The target is the C-terminal domain-containing protein of the bacterial capsular polysaccharide assembling protein CapF family, possibly just one domain of it: MLEIFELADTGDARGSSFGPPPDFFAERFPLGDLHLTTVLPGAVRGNHFHLERHELLTVLSTGPWSLHWDEGEGTAVHTRAFGPGAVLIRVPLRASHAVRNDGTTPLQVIGMTDGPFDPARPDAYPRDVV

The starting design is a 72-residue minibinder: RRFRFPARQSRRGQALLRGLIRDARRRAAATGDPAAAPRLTARLDLDAARGRVTITFTLTHLGETNIVTFVY

Predicted starting complex, target first:
């Protein structure tokens, strides 16, 4: 099941600072790949699922956005709206997921997976959830 | 030990971090003590005024600390 963790801002006058729950990496998601993607206002990123690589997403936003997901083919589609802040999302295999920027400023999505990205075999399969 | 990688060197930084984790796990396994397992934590810093996102990983093992920072 997809897990959502809204992170507390422990930053200061220089900017925001967020961290995952304690021991978050102890059992899961050895670092196989790390990437950052910018999602422009009105745009959607995702609408795919993985069969081999578990994914950890962190969404950094200064405005409104939404997460859309299912739990596998033929399952219900869920939607949840969020405001400014950081949200950590643990994506299980077979769950299609998408981030939509519902605001007027760019947002950032940081992706981490537990296996390397192979452009010849991307392990990303389309299924629209938004 | 502190390492800092700008976005264009992200792949190099990731390879370094994986190597540090692998080495720490190997050394912990050699002790046979589950309490010797390495611990990985992360922080995410947003400097909205500069548009900078910084991701910092801290690996702690047997009193040793390695810090790997990615700057986007």
């Amino acid at each position: 099941m997809l897990e959502i963790f809204e992170l507390a801002d422990t930053g200061d006058a220089r900017g925001s600072s967020f961290g995952p729950p304690p021991d978050f990496f102890a059992e899961r998601f050895p670092l196989g790949d790390l990437h950052l993607t910018t999602v422009l206002p009105g745009a959607v990123r995702g609408n795919h699922f993985h069969l081999e690589r578990h994914e950890l997403l962190t969404v950094l936003s200064t405005g409104p956005w939404s997460l859309h997901w299912d739990e596998g083919e033929g399952t219900a589609v869920h939607t949840r709206a969020f405001g400014p802040g950081a949200v950590l999302i643990r994506v299980p295999l077979r769950a299609s997921h998408a981030v939509r920027n519902d605001g007027t400023t760019p947002l950032q999505v940081i992706g981490m997976t537990d296996g390397p990205f192979d452009p010849a075999r991307p392990d990303a399969y389309p299924r629209d959830v938004v | 030990r502190r390492f800092r990688f700008p976005a264009r060197q992200s792949r190099r930084g990731q390879a370094l971090l994986r190597g540090l984790i692998r080495d720490a796990r190997r050394r912990a396994a050699a002790t046979g003590d589950p309490a010797a397992a390495p611990r990985l934590t992360a922080r995410l810093d947003l400097d909205a005024a500069r548009g900078r996102v910084t991701i910092t990983f801290t690996l702690t093992h047997l009193g040793e600390t390695n810090i790997v920072t990615f700057v986007y």

The site is built mostly from strands. The binder's second strand pairs, backbone to backbone, with target Ser16 and Phe18, while its first helix lies against target Leu31 to Leu34. Side chains from its sheet cover a greasy patch that includes target Phe25, Leu36, Leu60, Ile110 and Met112.

All structures and outcomes here are predicted, not measured. Each design makes one edit to the incumbent, the best binder so far.

Binder Arg43, on the second strand, hydrogen-bonds to target Thr10 and Ser17. Does R43K compromise predicted binding? No, it roughly matches the incumbent, which stays. Lysine only grazes target Ser17 and Phe18, and new contacts appear elsewhere, at target Phe29 and Leu31. The arginine's hydrogen bonds seem dispensable.

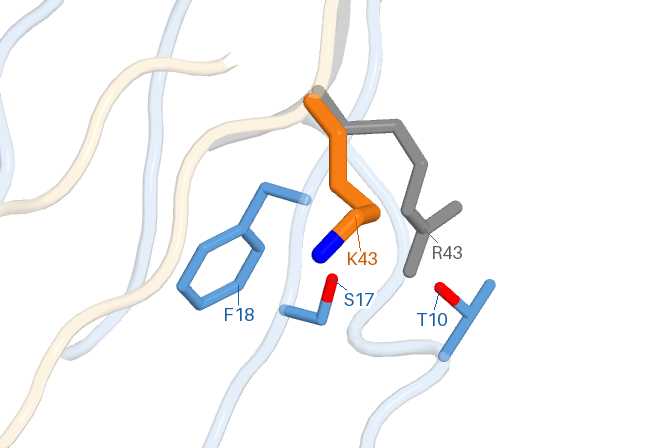
R43K beside target Thr10, Ser17 and Phe18, with the old side chain gray, the new one orange and target residues blue. Each close-up shows one of several predicted models, with close polar atoms joined by dashes; the discussion ignores those that don't recur across predictions.

On the third strand, binder Ile55 rests against target Ile110. Is I55F a favourable edit? No, it is predicted to be unfavourable. The ring reaches target Leu34 and Met112 as well as Ile110, but binder Val53 loses target Leu36. The extra bulk may disturb neighbouring packing.

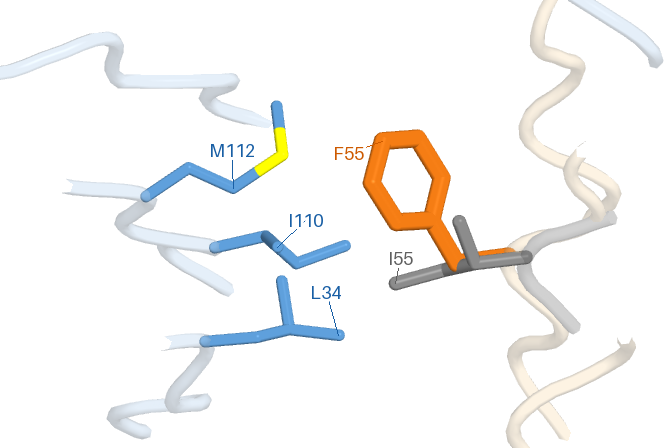
I55F with target Leu34, Ile110 and Met112.

Binder Leu16, in the first helix, has no consistent contact with the target. What happens with L16A? Predicted binding stays put. Alanine finds no partner either, which probably explains the indifference.

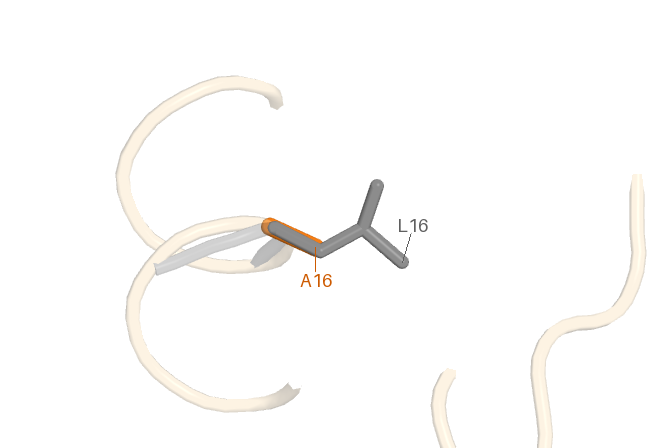
L16A, with no target residue near enough to draw.

Binder Asp47, on the second strand, also lacks a regular partner. Does D47W make the binder stickier? No, it is modelled as about equally sticky. Tryptophan leans on target Arg14, and binder Ala48 gains a backbone hydrogen bond to the same residue. Added contacts do not always make a better design.

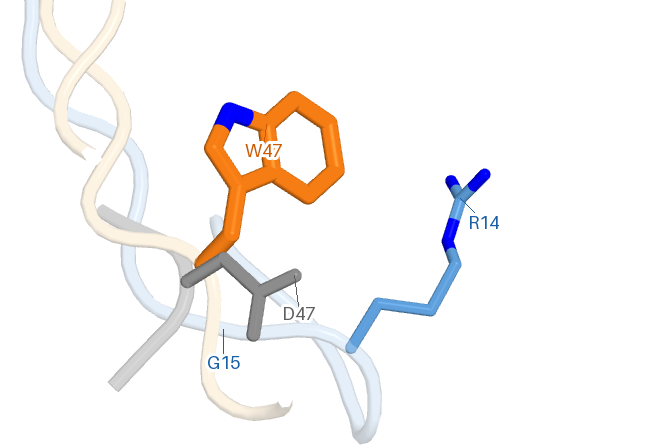
D47W with target Arg14 and Gly15.

Does R43M, giving up the arginine's hydrogen bonds to target Thr10 and Ser17, compromise binding? No, the prediction is level with the incumbent. Methionine lies against target Ser17 and Phe18, suggesting that this position needs no charge.

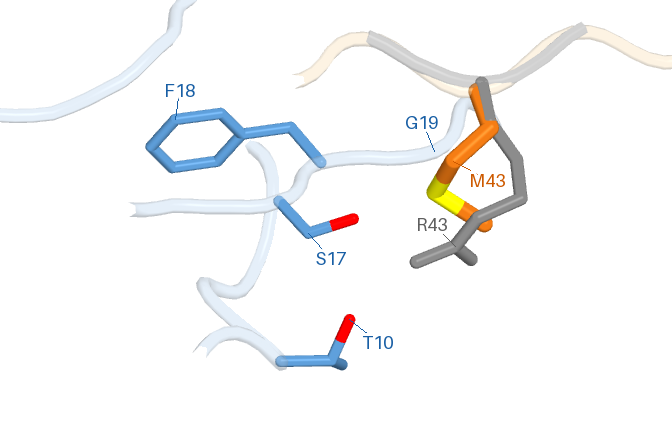
R43M with target Thr10, Ser17, Phe18 and Gly19.

Binder Leu40, on the second strand, touches target Phe25. Is L40D favourable for binding? It is predicted to be neutral. Aspartate only brushes target Phe25 and Leu31, and the binder shifts: its Gln14 moves from target Leu34 to Leu36, and its Leu17 from target Leu31 to Leu34. The new helix contacts may offset the lost packing.

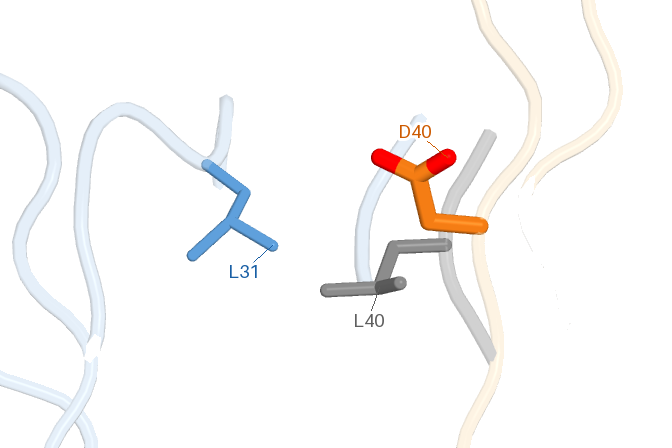
L40D near target Leu31, with the old binder overlaid on the new pose.

In the incumbent's first helix, Leu17 sits against target Leu31. What happens if L17N goes in? Predicted binding falls sharply. The binder cannot be placed reliably, so there are no new contacts to read. A polar amide is probably a poor substitute in a contact between leucines.

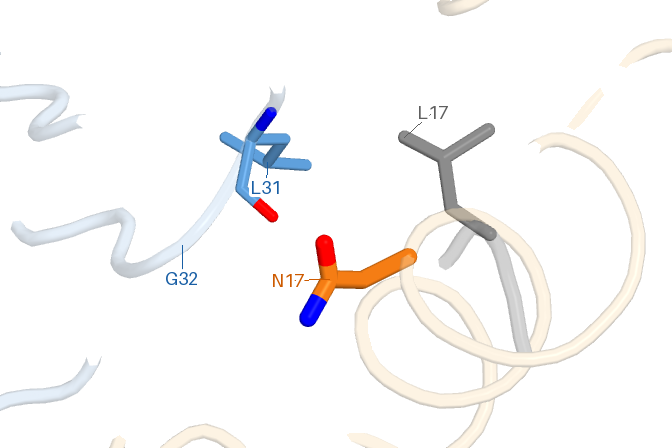
L17N overlaid on the earlier design's pose, with target Leu31 and Gly32.

Does I55T, at the isoleucine touching target Ile110, make the binder stickier? No, it is predicted to be less sticky. Threonine still reaches Ile110, but the pose shifts, taking binder Gln14 to target His35 and Leu36 and parting binder Leu17 from target Leu31. With phenylalanine also worse, position 55 seems to prefer a medium-sized nonpolar side chain.

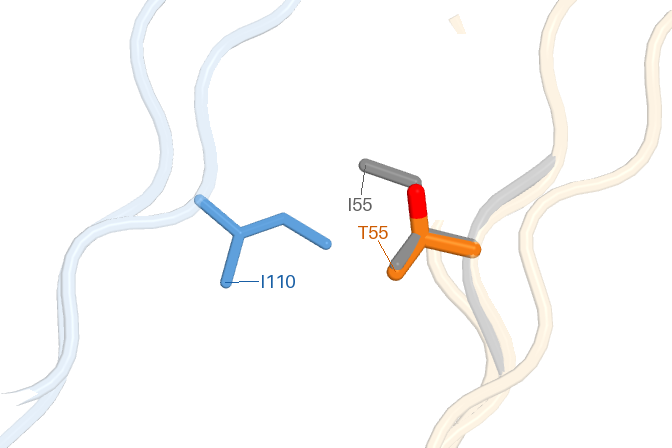
I55T with target Ile110, the old binder overlaid on the new pose.

Binder Ala42, on the second strand, touches target Phe25. Does A42V compromise predicted binding? No, it is an improvement, and this design becomes the incumbent. Valine meets target Pro20 as well as Phe25, plausibly filling space that alanine leaves empty. The pose shifts too: binder Gln14 trades target Leu34 for His35 and Leu36, and binder Leu17 leaves target Leu31. Similar shifts accompany L40D and I55T, so the movement alone is unlikely to explain the gain.

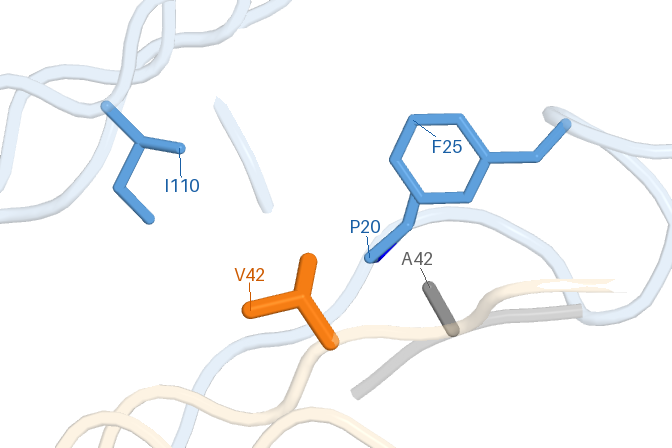
A42V with target Pro20, Phe25 and Ile110.

Further along that strand, binder Leu44 pairs its backbone with target Phe18 and nestles against Phe18 and Leu60. Is L44N favourable? Yes, predicted binding improves, and the edit joins A42V in the incumbent. Asparagine keeps those contacts and adds a side-chain hydrogen bond to the backbone of target Phe18, which probably reinforces the strand pairing. Nearby packing also rearranges, with binder Leu46 gaining target Phe18 and Gly85.

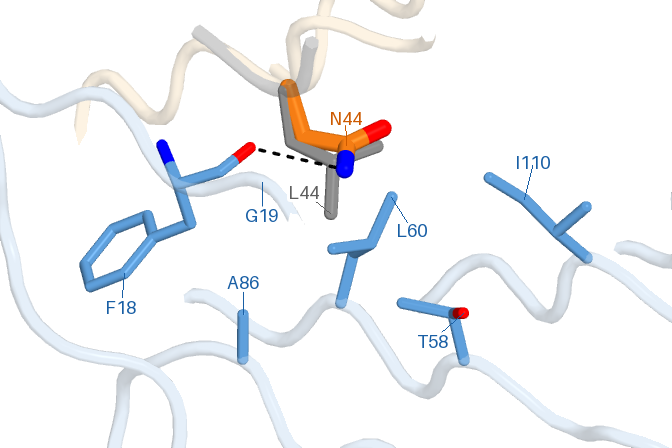
L44N with target Phe18, Gly19, Thr58, Leu60, Ala86 and Ile110.

What happens when N44Q lengthens the amide side chain that bonds to target Phe18? Predicted binding drops steeply. Glutamine keeps the backbone pairing and touches target Thr58, Leu60 and Ile110, but the extra hydrogen bond is gone. One more methylene apparently puts the amide out of position.

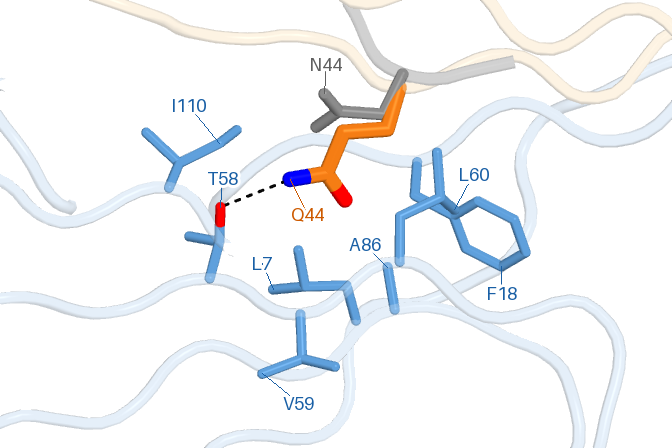
N44Q among target residues including Phe18, Thr58, Leu60 and Ile110.

In the incumbent, Arg43 now only skims target Ser17 and Phe18. Does R43W make the binder stickier? No, it is modelled as far less sticky. Tryptophan lies against target Phe18 and Gly19, contacts that do not explain the loss. Since lysine and methionine are tolerated in the starting design, a rigid, bulky ring may be the trouble.

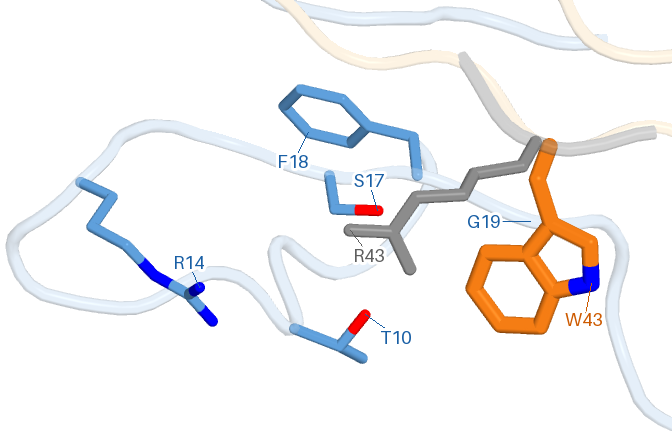
R43W with target Thr10, Arg14, Ser17, Phe18 and Gly19.

From the first helix, binder Gln14 touches target His35 and Leu36 and hydrogen-bonds to the latter's backbone. Does Q14V compromise binding? Yes, it is predicted to. Valine touches target Leu31 instead, and as the pose shifts, binder Leu17 and Arg18 both lose target Leu34. Glutamine's hydrogen bond, which a valine side chain cannot make, may hold the helix in place.

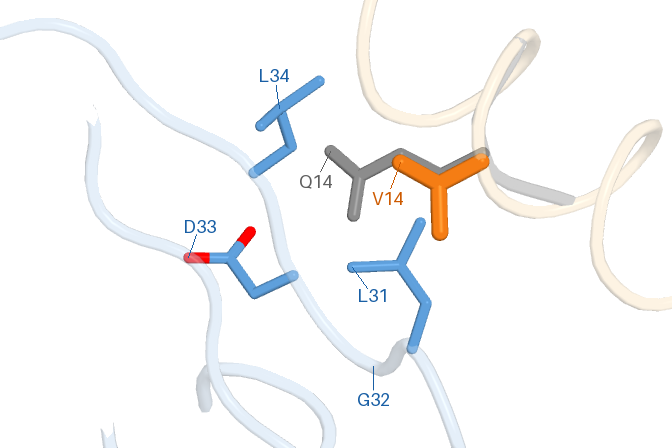
Q14V with target Leu31 to Leu34, the old binder overlaid on the new pose.

Binder Phe57, on the third strand, spans target Leu34, Leu36 and Ile110. Is F57L a favourable edit? No, the prediction is unfavourable. Leucine makes only glancing contact with target Leu34 and Met112, and seems too small to cover the patch. A new salt bridge from binder Arg18 to target Asp33 does not rescue the design.

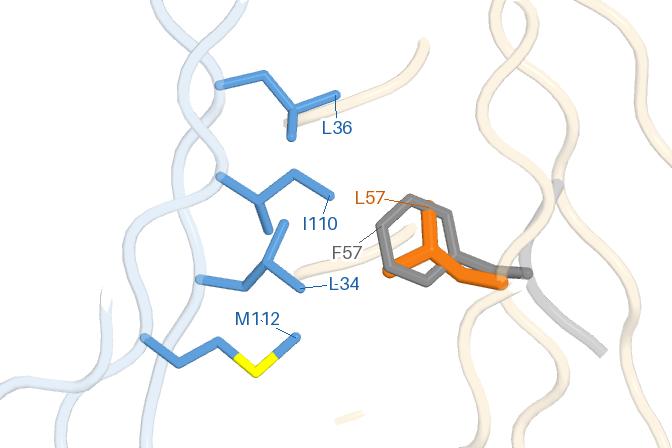
F57L with target Leu34, Leu36, Ile110 and Met112.

Binder Leu46, on the second strand, pairs its backbone with target Ser16 and tucks among target Phe18, Leu60, Thr62 and Gly85. What does L46Q do? Computed binding decreases greatly. Glutamine keeps the pairing and hydrogen-bonds to the backbone of target Ser61, but loses Leu60 and Gly85. The new bond probably cannot repay the cost of a polar group in this greasy spot.

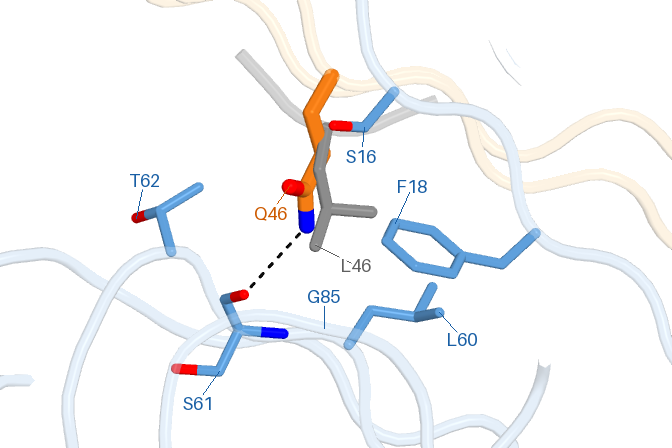
L46Q with target Ser16, Phe18, Leu60, Ser61, Thr62 and Gly85.

Does N44I, replacing the asparagine that bonds to target Phe18 and touches Leu60, make the binder stickier? No, it is predicted to be much less sticky. Isoleucine keeps the backbone pairing and touches both residues, but lacks the side-chain hydrogen bond, and binder Leu46 loses target Leu60. Leucine, glutamine and isoleucine all miss that bond and all trail asparagine, which points to it as the advantage.

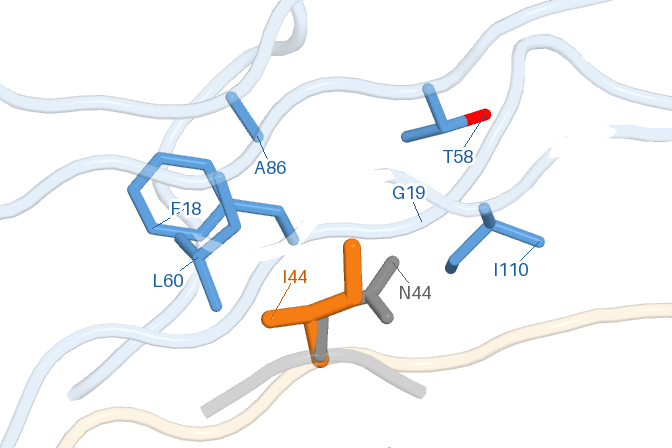
N44I with target Phe18, Gly19, Thr58, Leu60, Ala86 and Ile110.

Binder Leu17 now rests on target Leu34. Does L17V compromise binding? Yes, predicted binding weakens. Valine still touches Leu34, so the contacts offer little explanation. Its shorter reach or poorer fit to a helix may be responsible.

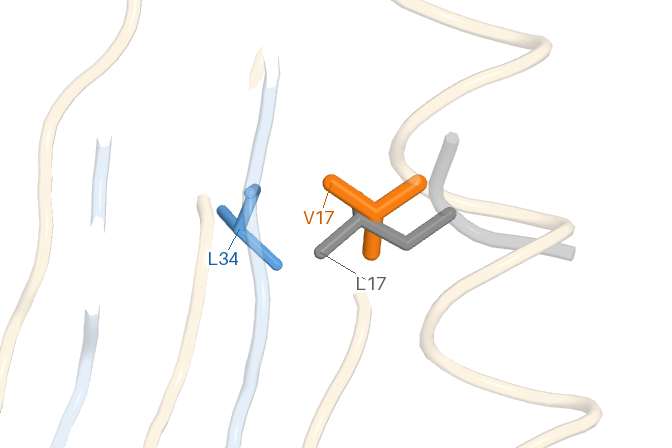
L17V with target Leu34.

The best design overall carries A42V and L44N, and is predicted to bind far better than the start, with a confidently modelled interface: RRFRFPARQSRRGQALLRGLIRDARRRAAATGDPAAAPRLTVRNDLDAARGRVTITFTLTHLGETNIVTFVY

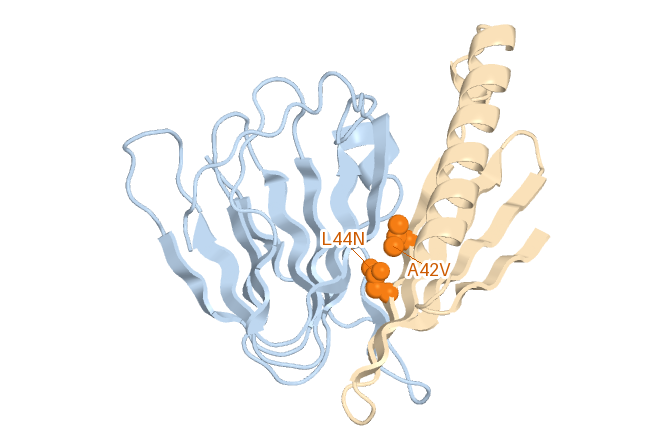
The final complex, with the target pale blue, the binder pale orange and the side chains changed by A42V and L44N as orange spheres.

What does this target want? The predictions favour a binder strand paired with target Ser16 and Phe18, carrying valine at position 42 against target Phe25, asparagine at 44 to reach the backbone of target Phe18, and leucine at 46 beside target Leu60. On the neighbouring strand, they favour a medium-sized nonpolar Ile55 and an aromatic Phe57 over the greasy patch. In the binder's helix, they favour Gln14 for its bond to the target backbone and Leu17 against target Leu34.

Binder positions 16, 40 and 47 look more forgiving, though each is tested with just one edit in the starting design. The predictions argue against tryptophan at 43, a longer amide or a purely nonpolar side chain at 44, polar replacements at 17, 46 or 55, a ring at 55, and smaller side chains at 14, 17 or 57.